Mutating a nanobody against a YCII-related domain-containing protein from Acidobacteriota

Target sequence: MLKADGLSWYAARNYIFAPKKPLVMSGYIFGILVRGPKWTPEETVETKKIQEGHMANINRLAQAGKLVLAGPFENGGARRGVFIFKVATLAEAQALTDTDPAVIAGRLRIELHRWSVPEGMLK

Starting nanobody: EVQLVESGGGVVQPGGSLRLSCAASGSTFNFLIPAWYRQAPGKQRELVALIFGDGDTISADSVKGRFTISRVNAKDTVYLQMNSLRPEDTALYYCYMAKSRRETFEAYWGQGTLVTVSS

The predicted pose of the binder on its target:
Amino acid sequence: MLKADGLSWYAARNYIFAPKKPLVMSGYIFGILVRGPKWTPEETVETKKIQEGHMANINRLAQAGKLVLAGPFENGGARRGVFIFKVATLAEAQALTDTDPAVIAGRLRIELHRWSVPEGMLK
Amino acid sequence: EVQLVESGGGVVQPGGSLRLSCAASGSTFNFLIPAWYRQAPGKQRELVALIFGDGDTISADSVKGRFTISRVNAKDTVYLQMNSLRPEDTALYYCYMAKSRRETFEAYWGQGTLVTVSS
Repeated sequence: MLKADGLSWYAARNYIFAPKKPLVMSGYIFGILVRGPKWTPEETVETKKIQEGHMANINRLAQAGKLVLAGPFENGGARRGVFIFKVATLAEAQALTDTDPAVIAGRLRIELHRWSVPEGMLK
Repeated sequence: EVQLVESGGGVVQPGGSLRLSCAASGSTFNFLIPAWYRQAPGKQRELVALIFGDGDTISADSVKGRFTISRVNAKDTVYLQMNSLRPEDTALYYCYMAKSRRETFEAYWGQGTLVTVSS
């Protein structure tokens, strides 16, 4: 399926007239944050403490260079947000998600997928 | 299936040292991502330290400078060297390892080894 953007048309044109270099892809792990089995809607002292730990852990993983993007979805629901990890393997990303106090408490679960984008598209 | 065997826990005075070991079997150790966690009575389990295959590490702020995680791939073993122990380090310490499969991953836990720091 050919996309209608300018990149797709450039690729097709360049293929016809001259050899072109393939796109260089960068690999990431895409994480979808989902409500976990112990998630509750009520805000309590305990859920606030877990949320503070969650935010501190995001900062810890970002400072270590492992978590390169993190953000919540703005509309409510079972899907809470997205993490993008710059690590080589699903096991590395799994190990990082397991460090999160919200995951430990069962309030979040993170679904992990290998994800490729053209080099330079992020940052 | 990965099997984890922990050892090295015990009772120690404040300021003392302990070295925890966790031996893995049932998988190629090079592809495992090991970590140590701990849980004190009445508290949530927390990360202590994690080590990547390239030797890069992540540690809890409370143990930085005192605890060092390491791995010896030839022995299929991860270690936690704990120095300058404090009473607040008293906890059940768990070995953890993450393993990749093609499109999935698995996390494995040891049964824990008790560390008690008391005067």

The site is largely helical, centered on target A91, E92, Q94, A95, D98 and T99, with K66 on a nearby loop. The binder meets it with framework residues and all three binding loops (CDRs). Numbering is sequential along each chain, and mutations are always in the binder. All structures and binding outcomes here come from computational prediction, not measurement.

1. What do L50Y in CDR2 and A107T in CDR3 do? Prediction: Together they are expected to reduce affinity greatly. Binder L50 rests on target A95, while A107 only grazes target D98. The variant has no reliable placement. Tyrosine may be too bulky against the helix, but neither mutation is tested alone.

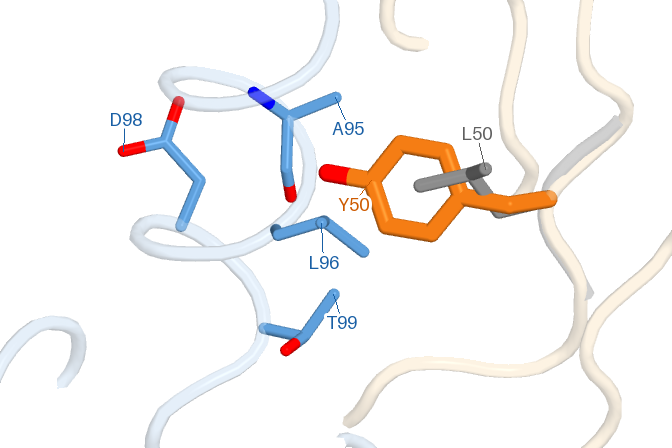
L50Y overlaid on the earlier pose, with the old side chain gray, the new one orange and target A95, L96, D98 and T99 blue. Dashes in these pictures mark polar contacts in a single prediction; the description keeps to bonds found in a majority of the models.

2. How do I33Y in CDR1 and D56Y in CDR2 fare? Prediction: This is a large predicted loss. Binder I33 lies against target A91, E92 and A95, and binder D56 forms a salt bridge with target K66. No convincing complex emerges afterward, perhaps through crowding, the missing charge, or both.

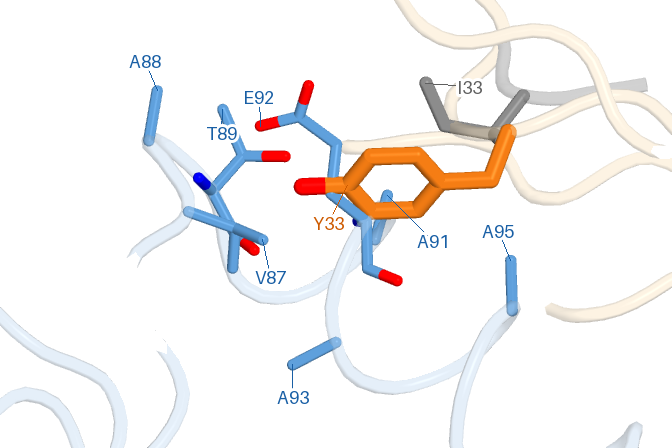
I33Y overlaid on the earlier pose, near target A91, E92 and A95.

3. What if I33Y is paired with A98W in CDR3? Prediction: Predicted binding is far weaker. The small binder A98 nestles among target A91, Q94 and A95, on the same helix that binder I33 covers. Two large rings probably do not fit there, and the variant's placement is uncertain.

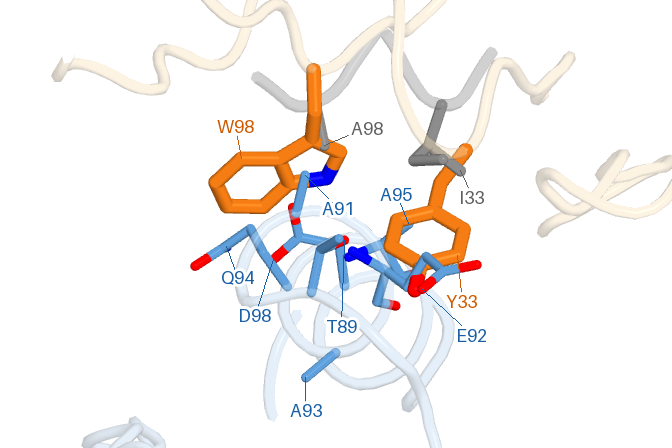
I33Y and A98W overlaid on the earlier pose, near target A91, E92, Q94 and A95.

4. What comes of Y96Q in CDR3? Prediction: It is predicted to be very harmful. Binder Y96 covers target A95 and D98 and hydrogen-bonds to the latter. Glutamine can also hydrogen-bond, yet gives no dependable pose, suggesting that the ring's surface or reach matters.

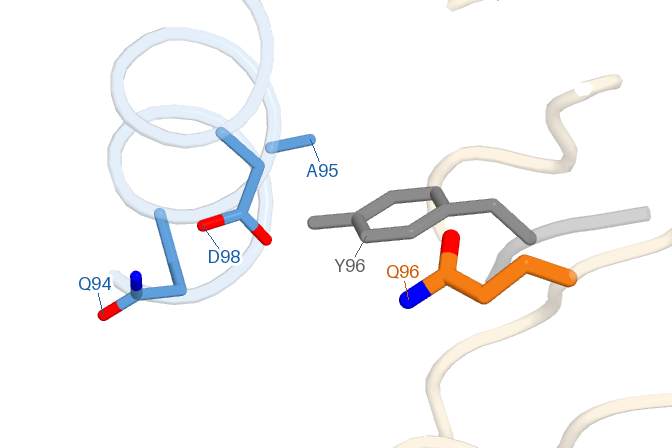
Y96Q with target Q94, A95 and D98.

5. How does F52L in CDR2 affect binding? Prediction: It is expected to enhance affinity. Leucine touches target K66, E92 and L96, as phenylalanine does. Nearby, the backbone of binder G53 gains a hydrogen bond to target E92, while target K66 gains a salt bridge with binder D54 and packing from binder D56. The smaller side chain may let the loop settle closer. F52L joins the running best.

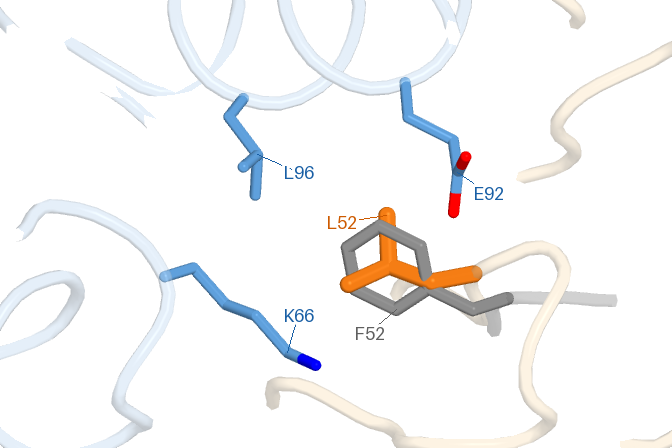
F52L with target K66, E92 and L96.

6. What does S100D in CDR3 do? Prediction: Predicted binding is weaker. Serine touches target A91 and hydrogen-bonds to its backbone. Aspartate instead meets target T89 and forms a salt bridge with target R114. Framework contacts rearrange, and binder I33 loses its packing against target A91 and A95, so the new charge pair may draw the binder out of position.

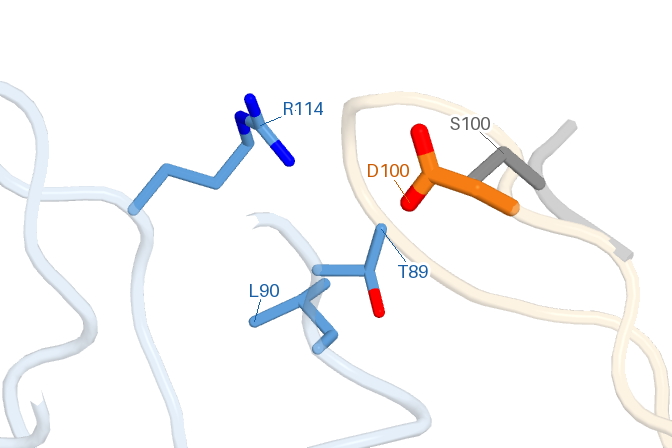
S100D with target T89, L90 and R114, the old binder overlaid on the new pose.

7. What about L52Y in CDR2 with F105T in CDR3? Prediction: The pair is predicted to be very harmful. In the running best, L52 contacts target K66, E92 and L96, and binder F105 contacts target Q94. The variant cannot be placed reliably. Restoring a ring at 52 may disturb CDR2, though the two effects are not separated.

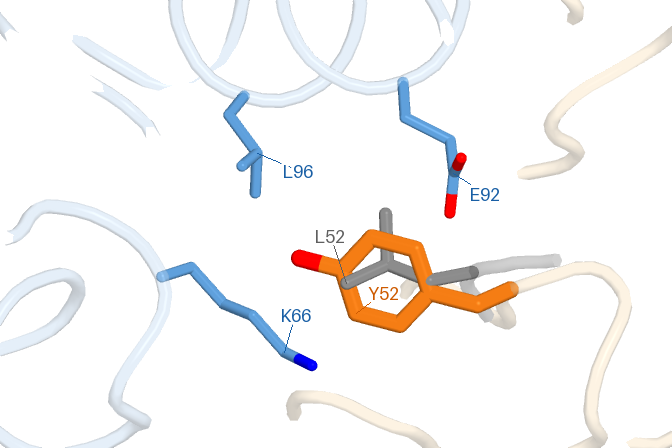
L52Y overlaid on the earlier pose, near target K66, E92 and L96.

8. How does L52V fare alongside K99R in CDR3? Prediction: A large predicted loss follows. Valine may be too short to fill leucine's place among target K66, E92 and L96. Binder K99 only brushes target A91, but with no trustworthy pose for the pair, arginine cannot be excluded as a cause.

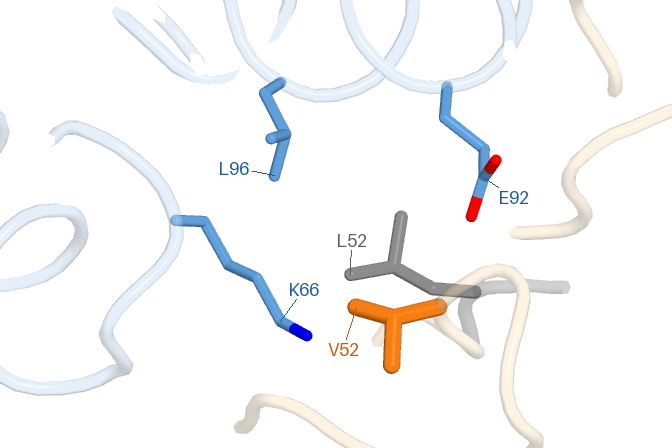
L52V overlaid on the earlier pose, near target K66, E92 and L96.

9. What happens with L52H alone? Prediction: It is expected to reduce affinity sharply. No clear binding arrangement remains. A polar ring probably suits target L96 and the carbon stems of target K66 and E92 less well than either leucine or phenylalanine.

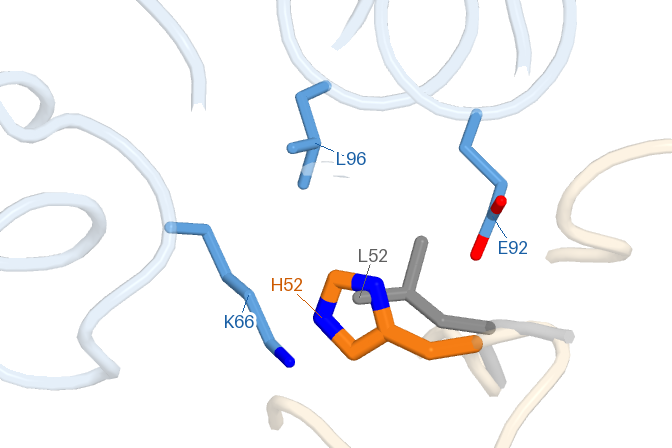
L52H overlaid on the earlier pose, near target K66, E92 and L96.

10. What is the effect of R102S in CDR3? Prediction: Predicted binding is far weaker. Binder R102 scarcely reaches target L90, yet serine leaves the complex poorly defined. The contacts do not explain this.

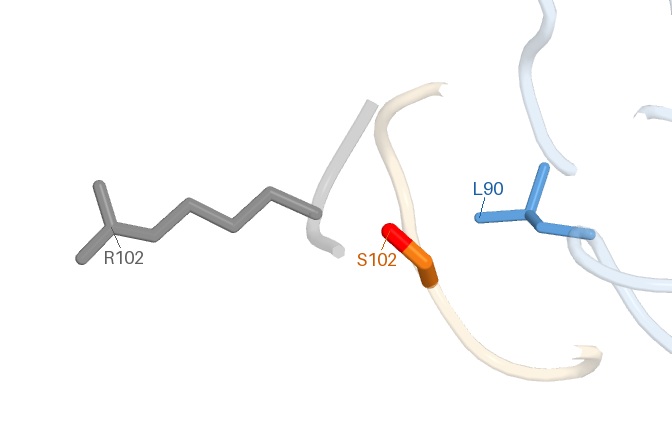
R102S overlaid on the earlier pose, near target L90.

11. What does S100Y in CDR3 do? Prediction: It is predicted to be harmless but brings no clear gain, so serine stays. Tyrosine gives up the hydrogen bond to target A91 while packing against both A91 and L90, and binder I58 loses touch with target A64. The added packing may offset these losses.

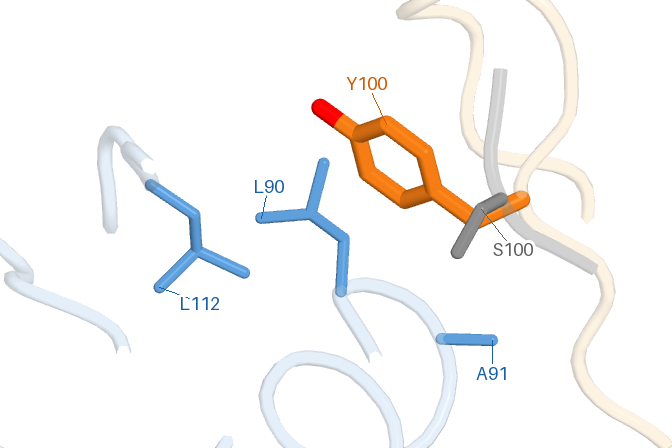
S100Y with target L90, A91 and L112.

12. How does G53Y in CDR2 fare? Prediction: The predicted loss is large. The backbone hydrogen bond to target E92 survives, and the ring adds packing against target T89 and E92. However, binder L52 leaves target L96, and binder S100 loses its hydrogen bond to target A91. Making room for the ring appears to disturb both loops.

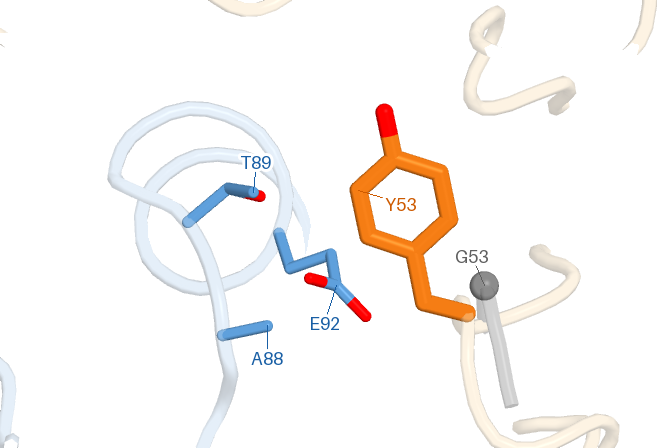
G53Y with target A88, T89 and E92.

13. What comes of T28D in CDR1 with R102G in CDR3? Prediction: The pair is predicted to be helpful. Binder position 28 has no consistent target contact before or after, and position 102 still only skims target L90. The contacts explain neither the gain nor the contrast with R102S, and neither mutation can be credited alone. Both enter the running best.

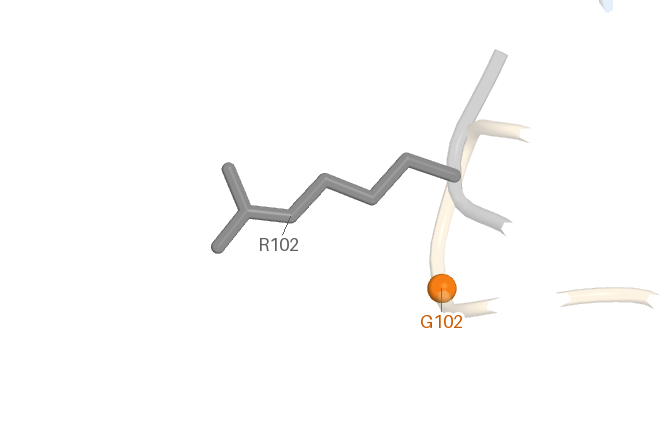
R102G, the old binder overlaid on the new pose, with no target residue near enough to draw.

14. What happens with F105A in CDR3? Prediction: Predicted binding is stronger. Phenylalanine lies against target Q94 and L112, whereas alanine meets target L90 and Q94. Target R114 gains a hydrogen bond from the backbone of binder G102 and a salt bridge with binder E103. Removing the ring plausibly lets the loop approach that arginine. F105A is carried forward.

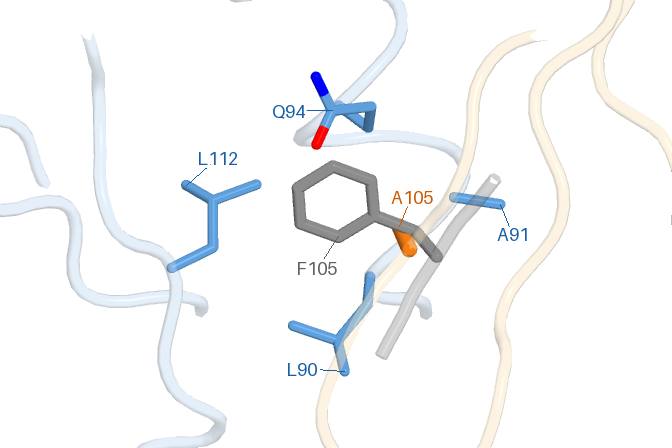
F105A with target L90, A91, Q94 and L112.

15. How does I58L in CDR2 affect binding? Prediction: Expected affinity is about the same. Isoleucine touches target R60 and A64, while leucine keeps only R60, suggesting that the A64 contact contributes little. The running best retains I58.

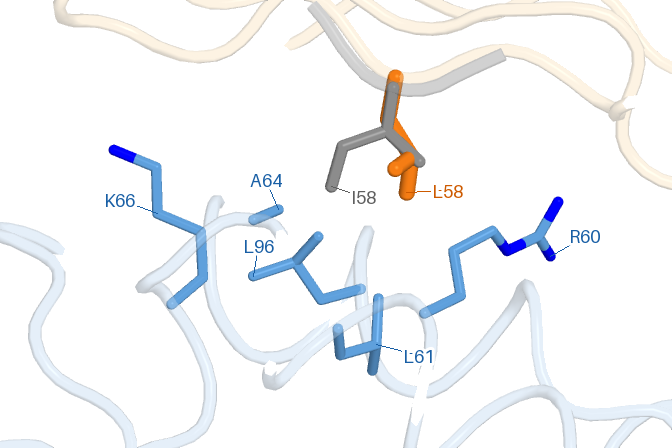
I58L with target R60, L61, A64, K66 and L96.

The best design overall carries T28D, F52L, R102G and F105A. Its interface is modelled with confidence, and its predicted binding is far stronger than that of the starting nanobody.

Final sequence: EVQLVESGGGVVQPGGSLRLSCAASGSDFNFLIPAWYRQAPGKQRELVALILGDGDTISADSVKGRFTISRVNAKDTVYLQMNSLRPEDTALYYCYMAKSRGETAEAYWGQGTLVTVSS

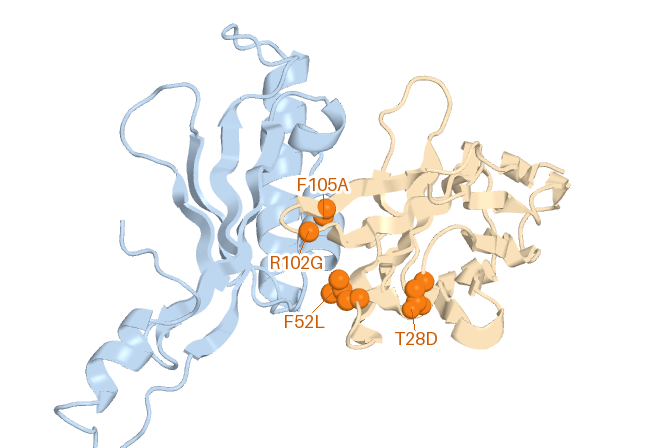
The final complex, with the target pale blue, the binder pale orange and side chains that differ from the start as orange spheres.

The predictions favor a close fit along the target helix from A91 to T99, with compact nonpolar side chains at binder I33, L50 and A98 and a tyrosine at binder 96 reaching target D98. Binder framework residues Y37, Q44 and L47, never varied here, extend the interface over target T99, P101 and I104.

In CDR2, they favor leucine at 52, glycine at 53 and acidic residues at 54 and 56 facing target K66. In CDR3, they favor alanine at 105, with binder G102 and E103 engaging target R114. Binder position 58 tolerates leucine, and 100 tolerates tyrosine.

They argue against glutamine at binder 96, histidine at 52, tyrosine at 53, aspartate at 100 and serine at 102. Large rings at 33, 50, 56 and 98, and tyrosine or valine at 52, also look unfavorable, though that evidence comes only from paired mutations.